Designing a nanobody against a caspase b-like protein from Osmeridae

The site posed a problem of mixed chemistry: a binder had to cover greasy side chains while accommodating the charges around them. On the target, caspase b-like isoform X2 (possibly one domain of it), one helix presented T3, F4 and L7 beside K8 and E11. A second carried Q46, D47, D50, V53 and R54, preceded by a loop bearing R42, L43 and D44.

Target sequence: MATFKLLKILEGLELKELKEFQWHLCQGADSFEAIPRGRMERLDRQDTVDLMVRKWPENAKAVTLEILRKMDQNGLAERLVVQSRA

Starting nanobody (VHH): EVQLVESGGGLVQPGGSLRLSCAASGRTDNVSYIGWYRQAPGKGRELVAGIFVRYRDIGYADSVKGRFTISRDNAKNTLYLQMNSLRPEDTAVYYCAFKLPREYVSRGEKSQYWGQGTLVTVSS

Folding the sequences together gives this model.
């Protein structure tokens, strides 16, 4: 499972950056369906990982990568890409 | 409410071993995440090891992988951290944490609980 890899990535975000990450989850994109804003209220990093993996068991890594790139978090994005190729 | 009490810390030489325990009581039958964290002086609290209960997924910080083992005794509501090949860099206060699923806690109720911590000192 990718749950701890995703958690370690989210641990690299400051609190404000975590909120921005969650905002992108609520906006959705062409590649993933938005998560209702009510489900995101007061979630911490562990909750956020659990929600993503439950919603996208196969695609949580891809969703995370897309959001990180939108946030210009290229260091964390590269770390996630390297972990996925190994 | 969840009450957590850590024990098993102490002074140990480099290369030694310790086993930390975290006794849990109260509302422990619907836990989503269980973990060990540590905090060295002047630093933030960092993840050491954890269990995502729904997925039975266990993970470790890279710095402890291969040396530390997290385990759980459900009958005793106790979480363990077996620490082998200890290094001076492992010196920290170690905390256990239990997290309830967010959807099962009321607004204003805590979803994550911490113990008081147990000190581990690795020194010659």
């Amino acid at each position: 499972m990718a749950t701890f890899k995703l958690l370690k990535i989210l641990e690299g975000l400051e609190l404000k950056e975590l909120k921005e990450f969650q905002w992108h989850l609520c906006q959705g994109a062409d590649s993933f369906e938005a998560i209702p804003r009510g489900r995101m209220e007061r979630l911490d990093r562990q909750d956020t990982v659990d929600l993503m993996v439950r919603k996208w068991p196969e695609n949580a890594k891809a969703v995370t990568l897309e959001i990180l790139r939108k946030m210009d978090q290229n260091g964390l994005a590269e770390r996630l890409v390297v972990q996925s190729r190994a | 409410e969840v009450q957590l009490v850590e024990s098993g810390g102490g002074l140990v030489q480099p290369g030694g071993s310790l086993r930390l325990s975290c006794a849990a009581s109260g509302r422990t039958d619907n836990v989503s995440y269980i973990g060990w964290y540590r905090q060295a002086p002047g630093k933030g609290r960092e993840l050491v090891a954890g269990i995502f209960v729904r997925y039975r997924d266990i993970g470790y910080a890279d710095s402890v992988k291969g040396r530390f083992t997290i385990s759980r005794d459900n009958a005793k509501n106790t979480l363990y951290l077996q620490m082998n090949s200890l290094r001076p860099e492992d010196t920290a206060v170690y905390y256990c944490a239990f997290k309830l699923p967010r959807e099962y806690v009321s607004r204003g109720e805590k979803s994550q609980y911490w113990g008081q911590g147990t000190l581990v000192t690795v020194s010659s």

Nothing was measured: all structures and outcomes here came from computational prediction. Each variant was built on, and compared with, the best design so far, called the incumbent. Mutations are always in the binder, and numbering runs sequentially along each chain rather than by an antibody scheme.

Variant 1. Y55->L + G108->D + Q112->Y. In CDR2, Y55 had rested on target T3 and V53 and hydrogen-bonded to D50. In CDR3, G108 had grazed target R42, and Q112 had grazed D44 and Q46. The prediction suggested better binding, and all three mutations were carried forward. L55 lay against target T3, V53 and R54, while binder R54 gained a salt bridge to target D50. D108 made no steady contact and Y112 remained peripheral. Leucine may have left D50 free for a charged partner, though its contribution was not isolated.

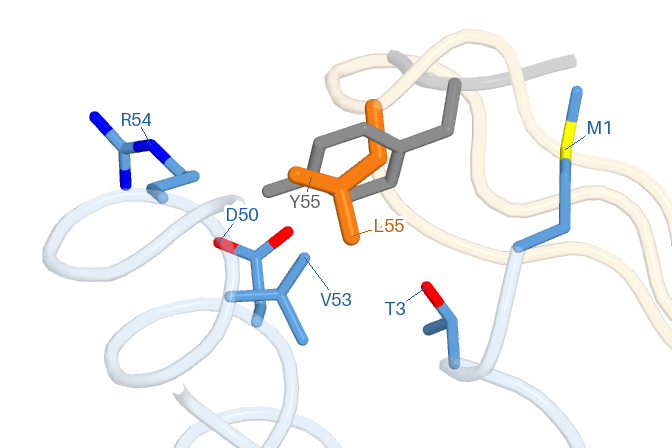
Y55->L near target T3, D50, V53 and R54, with the old side chain gray, the new one orange and target residues blue. Throughout, dashed lines are the polar contacts of just the one model drawn; only those that persist from model to model count as bonds in the text.

Variant 2. S32->H + F52->I + R54->H. S32 in CDR1 had brushed target Q46. In CDR2, F52 had covered target T3, F4 and L7, and binder R54 had paired with target D50 while lying near the target's own R54. This variant was predicted to be a much weaker binder than the incumbent and was dropped. It could not be placed reliably on the target. Losing an aromatic cover and a salt bridge together was a plausible cause.

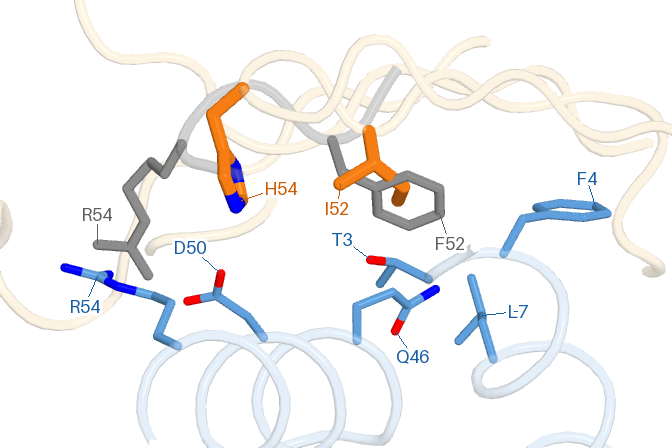
F52->I and R54->H near target T3, F4, L7, Q46, D50 and R54.

Variant 3. Y33->F. This CDR1 tyrosine had lain against target L7 and Q46. Predicted binding was better than the incumbent's, and the mutation was kept. F33 touched the same two residues, although binder R107 lost a backbone hydrogen bond to target R42. Only a hydroxyl had been removed, so that polar group was probably a poor fit beside the nonpolar L7.

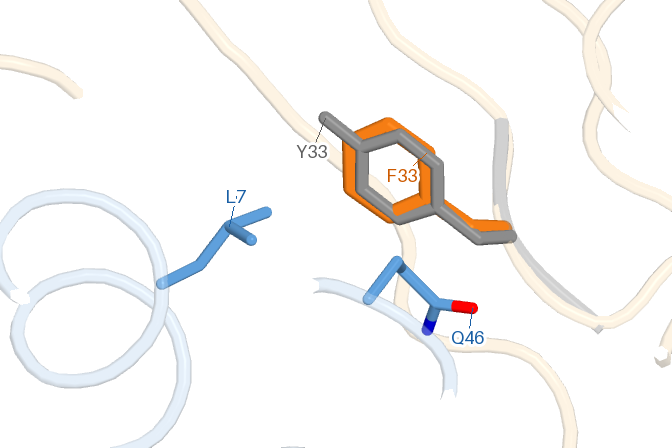
Y33->F beside target L7 and Q46.

Variant 4. V53->I + Y104->S + R107->P. Neither V53 in CDR2 nor Y104 in CDR3 had touched the target steadily. R107 in CDR3 had leaned on target R42, bringing two positive charges together. Carrying these mutations, the nanobody was expected to bind more strongly, and it became the incumbent. P107 kept the R42 contact without the charge, while I53 and S104 made no steady contact. Relief of repulsion was a likely explanation, but effects on loop shape could not be excluded.

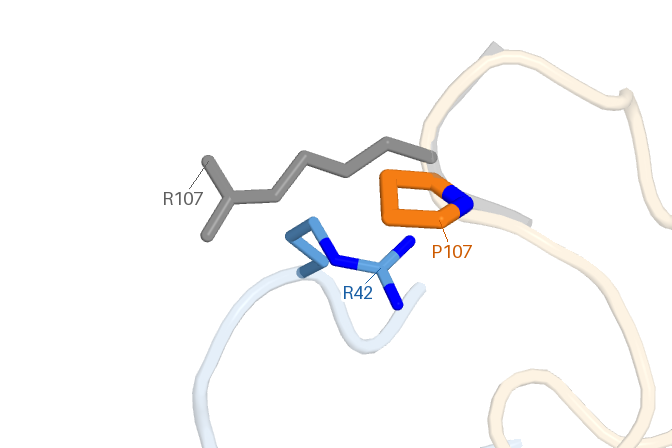
R107->P beside target R42.

Variant 5. L55->Y + D108->G + Y112->Q, restoring three starting residues. L55 had sat on target V53 and R54, D108 had lacked a steady partner, and Y112 now rested on target D44 and Q46. The computed verdict was strongly unfavorable, and the incumbent stayed. Y55 hydrogen-bonded to target D50 and Q112 to Q46, but three framework contacts disappeared: binder Y37 with target E11, binder E46 with target K8, and binder A61 with target F4. The new hydrogen bonds apparently did not compensate for a looser hold on the first helix.

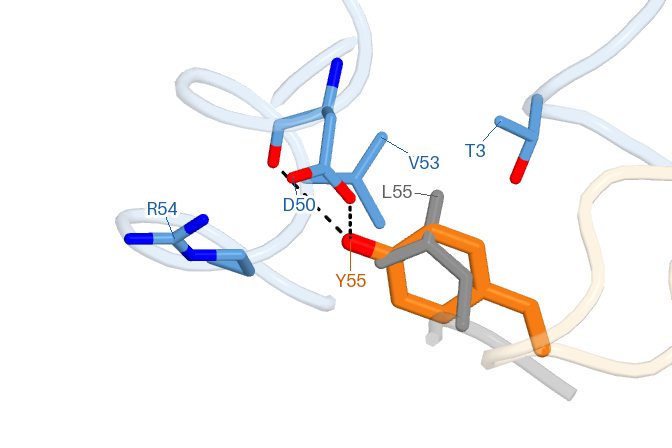
L55->Y near target T3, D50, V53 and R54.

Variant 6. D57->R + L100->I + Y112->D. D57 in CDR2 had hydrogen-bonded to target T3, L100 in CDR3 had skimmed target D47, and Y112 had covered D44 and Q46. Modelling suggested far poorer binding, so nothing was kept. R57 retained the T3 bond and reached target M1, while I100 had no steady contact. D112 sat near target D44, and binder K99 lost its salt bridge to target D47. An extra carboxylate probably suited this acidic patch badly.

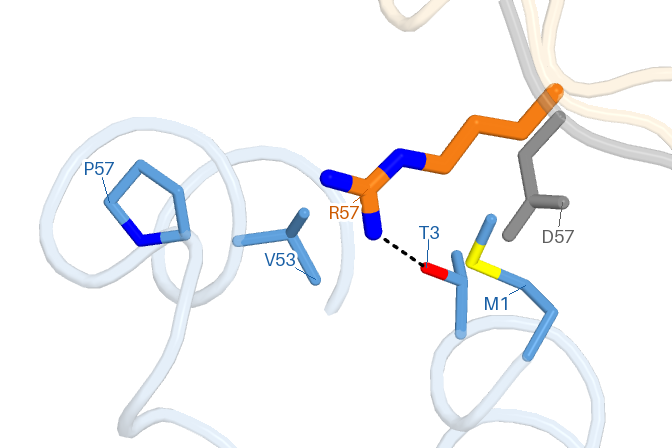
D57->R near target M1, T3, V53 and P57.

Variant 7. N30->G + L55->Y + Y112->E. N30 in CDR1 had made no steady contact, L55 had touched target V53 and R54, and Y112 had touched D44 and Q46. The variant was modelled as a much weaker binder and was discarded. The pose shifted, with Y55 bonding to the backbone of target V53 and E112 lying near target D44 and D47. Binder F33 left target L7. Repulsion at 112 and extra bulk at 55 could each have displaced the binder.

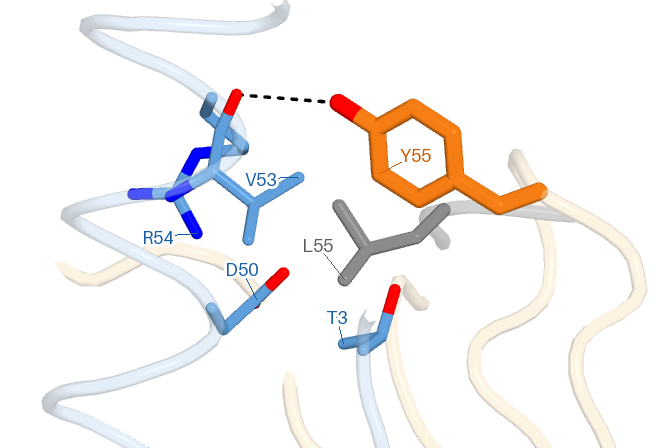
L55->Y near target T3, D50, V53 and R54.

Variant 8. F33->Y + F52->L + G59->Y. F33 had met target L7 and Q46, F52 had spanned T3, F4 and L7, and G59 in CDR2 had just reached target F4. Predicted binding fell far below that of the incumbent, which was retained. No dependable pose emerged. All three mutations bordered the target's F4 and L7 patch and may have spoiled the fit there.

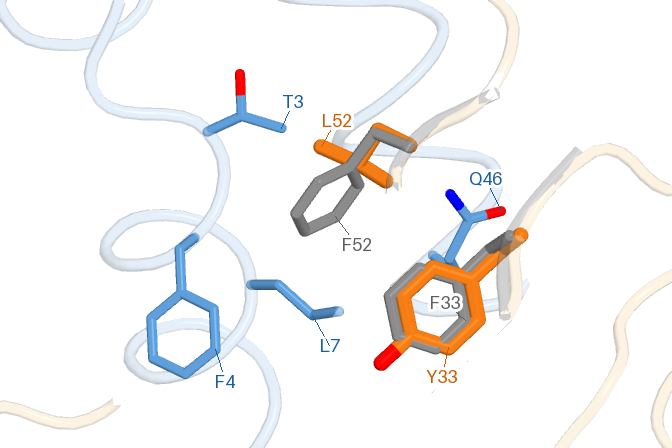
F52->L and F33->Y, with the variant laid onto the earlier design's pose, near target T3, F4, L7 and Q46.

Variant 9. S32->R + F52->L + D57->Y. S32 had been at the edge of target Q46, F52 had lain over T3, F4 and L7, and D57 had hydrogen-bonded to T3. With these mutations, the nanobody was expected to bind much more weakly and was set aside. Its position on the target was uncertain. Leucine may have covered the patch less fully than phenylalanine, but the two bulky additions were also suspects.

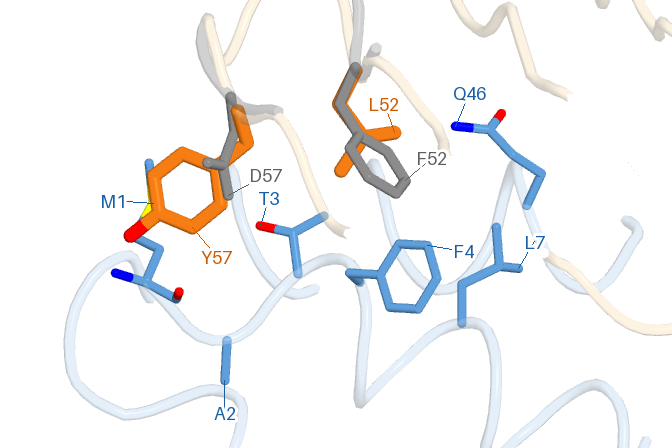
F52->L and D57->Y, with the variant laid onto the earlier design's pose, near target M1, T3, F4 and L7.

Variant 10. S32->F + R54->L + R102->I. S32 had brushed target Q46, and binder R54 had formed a salt bridge with target D50. R102 in CDR3 had rested on target L43 and the like-charged R42, with a backbone hydrogen bond to D47. The predicted effect on binding was unfavorable, and the incumbent stood. In a shifted pose, F32 met target T3 and D50, L54 met V53 and R54, and I102 met D47, D50 and L51. This packing apparently failed to repay the lost salt bridge and lost contacts with target L7, K8 and E11.

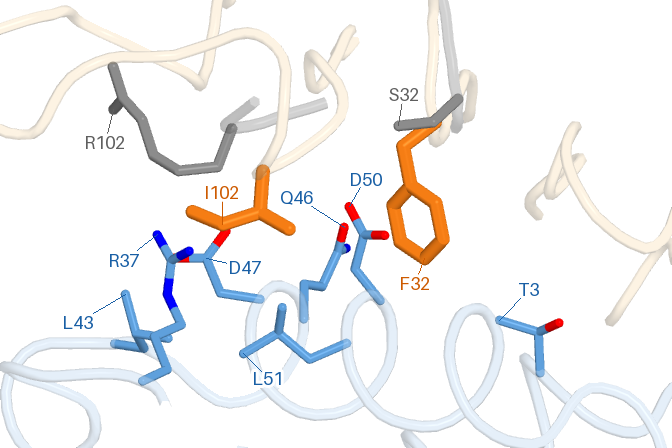
R102->I and S32->F, with the old binder laid onto the new pose, near target T3, L43, D47, D50 and L51.

Variant 11. N30->G + L55->S + Y112->Q. N30 had lacked a steady partner, L55 had covered target V53 and R54, and Y112 had covered D44 and Q46. The calculation suggested poorer binding, and the mutations were not kept. S55 hydrogen-bonded to target T3, Q112 only skimmed D44 and Q46, and binder F33 lost target L7. The smaller polar side chains probably buried too little surface.

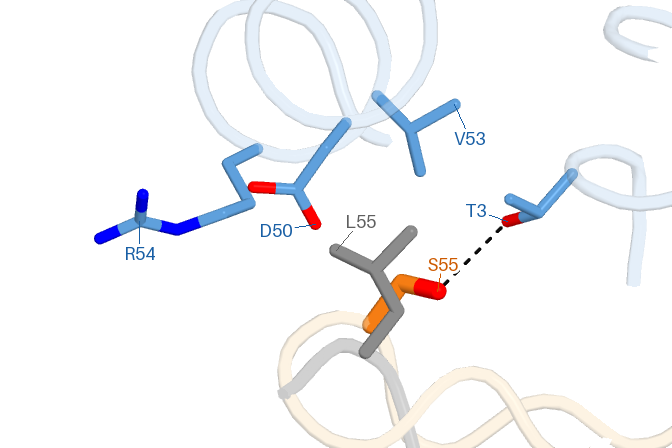
L55->S near target T3, D50, V53 and R54.

Variant 12. F33->Y + F52->T + L55->I. F33 had contacted target L7 and Q46, F52 had contacted T3, F4 and L7, and L55 had contacted V53 and R54. This combination was computed to be a far weaker binder and was dropped. Y33 and I55 kept their predecessors' partners, but T52 reached only target T3, with a hydrogen bond. Framework contacts with target K8 and F4 were also lost. Uncovering F4 and L7 probably added to any cost of the hydroxyl at 33.

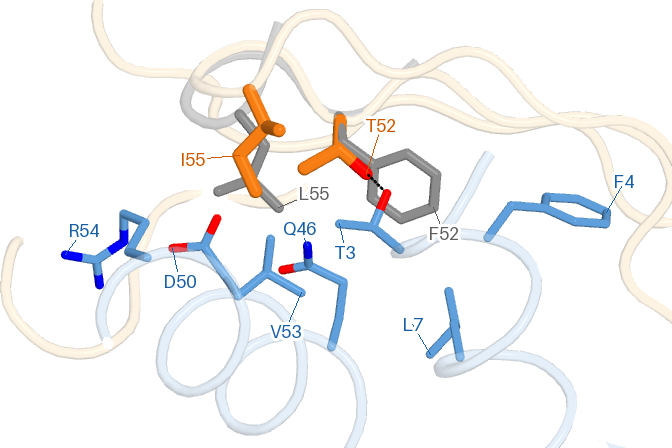
L55->I and F52->T near target T3, F4, L7, V53 and R54.

Variant 13. L55->Y + P101->S + S106->P. L55 had lain on target V53 and R54. In CDR3, P101 had grazed target D47 and S106 had made no steady contact. Modelled binding was much worse than the incumbent's, so the variant was discarded. Y55 hydrogen-bonded to target D50 and touched V53, while neither new CDR3 residue held a contact. Binder E46 lost target K8, and binder A61 lost target F4. Tyrosine at 55 again accompanied a weakened framework contact, although moving a proline could also have reshaped CDR3.

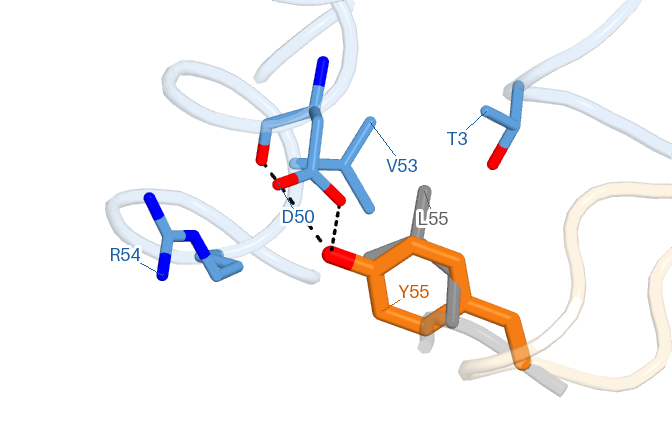
L55->Y near target T3, D50, V53 and R54.

Variant 14. F33->Y. The phenylalanine had rested against target L7 and Q46. Carrying this mutation alone, the nanobody was predicted to bind far more weakly, and F33 stayed. Y33 kept Q46 but lost L7, and binder E46 and L47 both lost target K8. The hydroxyl seemed to disturb the seating of the neighboring framework, and it might also have explained much of the decline in variants 8 and 12.

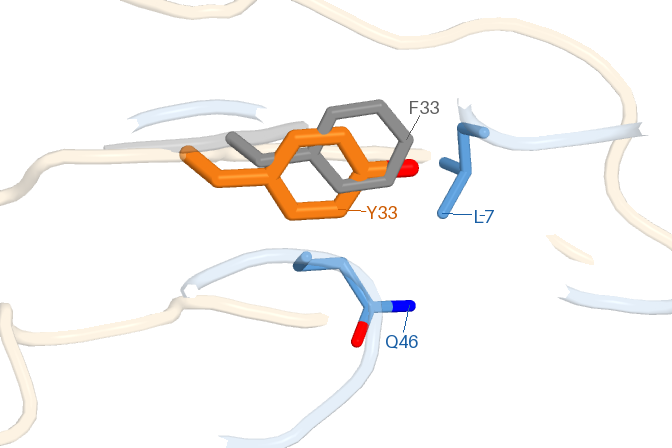
F33->Y beside target L7 and Q46.

Variant 15. G59->P + K99->N + L100->Y. G59 and L100 had lightly touched target F4 and D47, respectively. K99 in CDR3 had formed salt bridges with target D44 and D47 and leaned on Q46. The computed verdict on binding was strongly unfavorable, and nothing was carried forward. No trustworthy arrangement of the complex was found. Asparagine could not replace the lysine's charge, a likely cost, though proline might also have strained the CDR2 backbone.

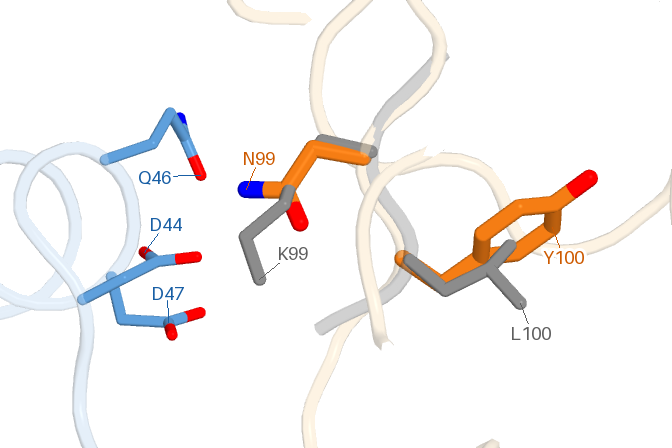
K99->N and L100->Y, with the variant laid onto the earlier design's pose, near target D44, Q46 and D47.

Variant 16. F52->L + K99->T + P107->T. F52 had covered target T3, F4 and L7, K99 had bridged D44 and D47, and P107 had rested on R42. The prediction pointed to far poorer binding, leaving the incumbent in place. The binder could not be positioned with confidence. It had probably lost nonpolar and ionic anchors at once.

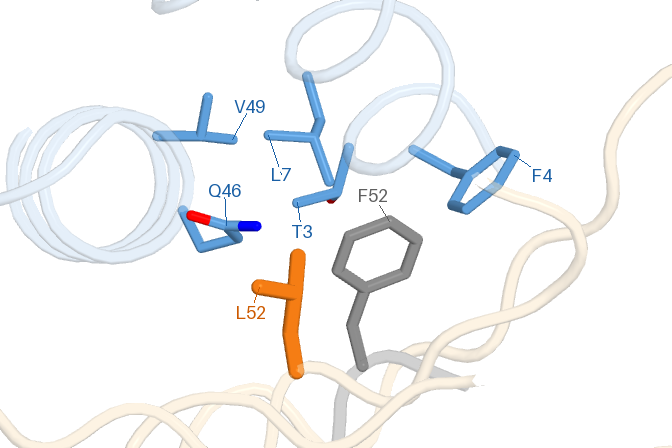
F52->L near target T3, F4, L7, Q46 and V49.

Variant 17. S32->Y + L100->D + Y112->M. S32 had skimmed target Q46, L100 had skimmed D47, and Y112 had lain on D44 and Q46. This variant was expected to be a much weaker binder than the incumbent and was not kept. Without a reliable pose, contacts could not explain the result. Repulsion between binder D100 and target D47 was one possibility.

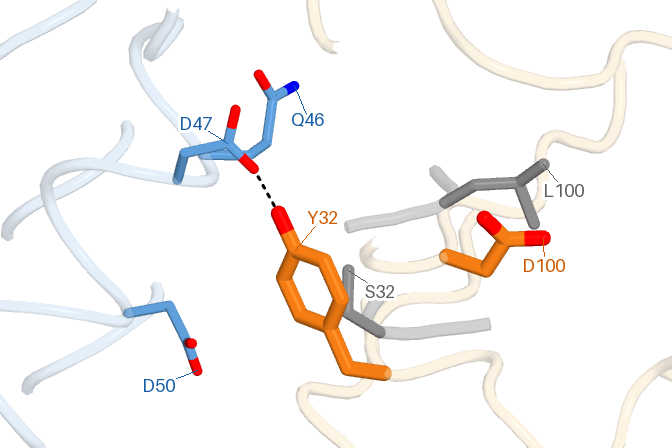
S32->Y and L100->D near target Q46, D47 and D50.

The best design overall was variant 4, carrying Y33->F + V53->I + Y55->L + Y104->S + R107->P + G108->D + Q112->Y. It was predicted to bind far better than the starting nanobody, with moderate confidence in its interface.

Final sequence: EVQLVESGGGLVQPGGSLRLSCAASGRTDNVSFIGWYRQAPGKGRELVAGIFIRLRDIGYADSVKGRFTISRDNAKNTLYLQMNSLRPEDTAVYYCAFKLPRESVSPDEKSYYWGQGTLVTVSS

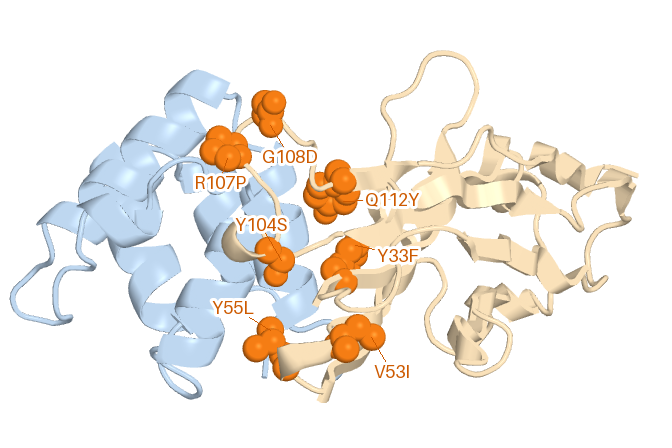
The final complex, with the target pale blue, the binder pale orange and side chains that differ from the start as orange spheres.

The predictions favored nonpolar cover for the target's first helix: binder F33 against L7, and binder F52 over T3, F4 and L7. Binder Y37, E46, L47 and A61 added framework contacts along target F4, K8 and E11, and binder D57 hydrogen-bonded to T3. Around the second helix, they favored positive charges facing the target's acids, with binder K99 at D44 and D47 and binder R54 at D50. Alongside these, leucine at 55 covered target V53, tyrosine at 112 covered D44 and Q46, and an uncharged proline at 107 met R42.

The clearest thing to avoid was a hydroxyl on the ring at 33, the only position tested alone. On evidence from combined mutations, the predictions also disfavored smaller side chains at 52, tyrosine or serine at 55, bulk at 32, loss of the charge at 99, and acids at 100 or 112. New hydrogen bonds did not rescue variants that gave up packing on target F4 and L7.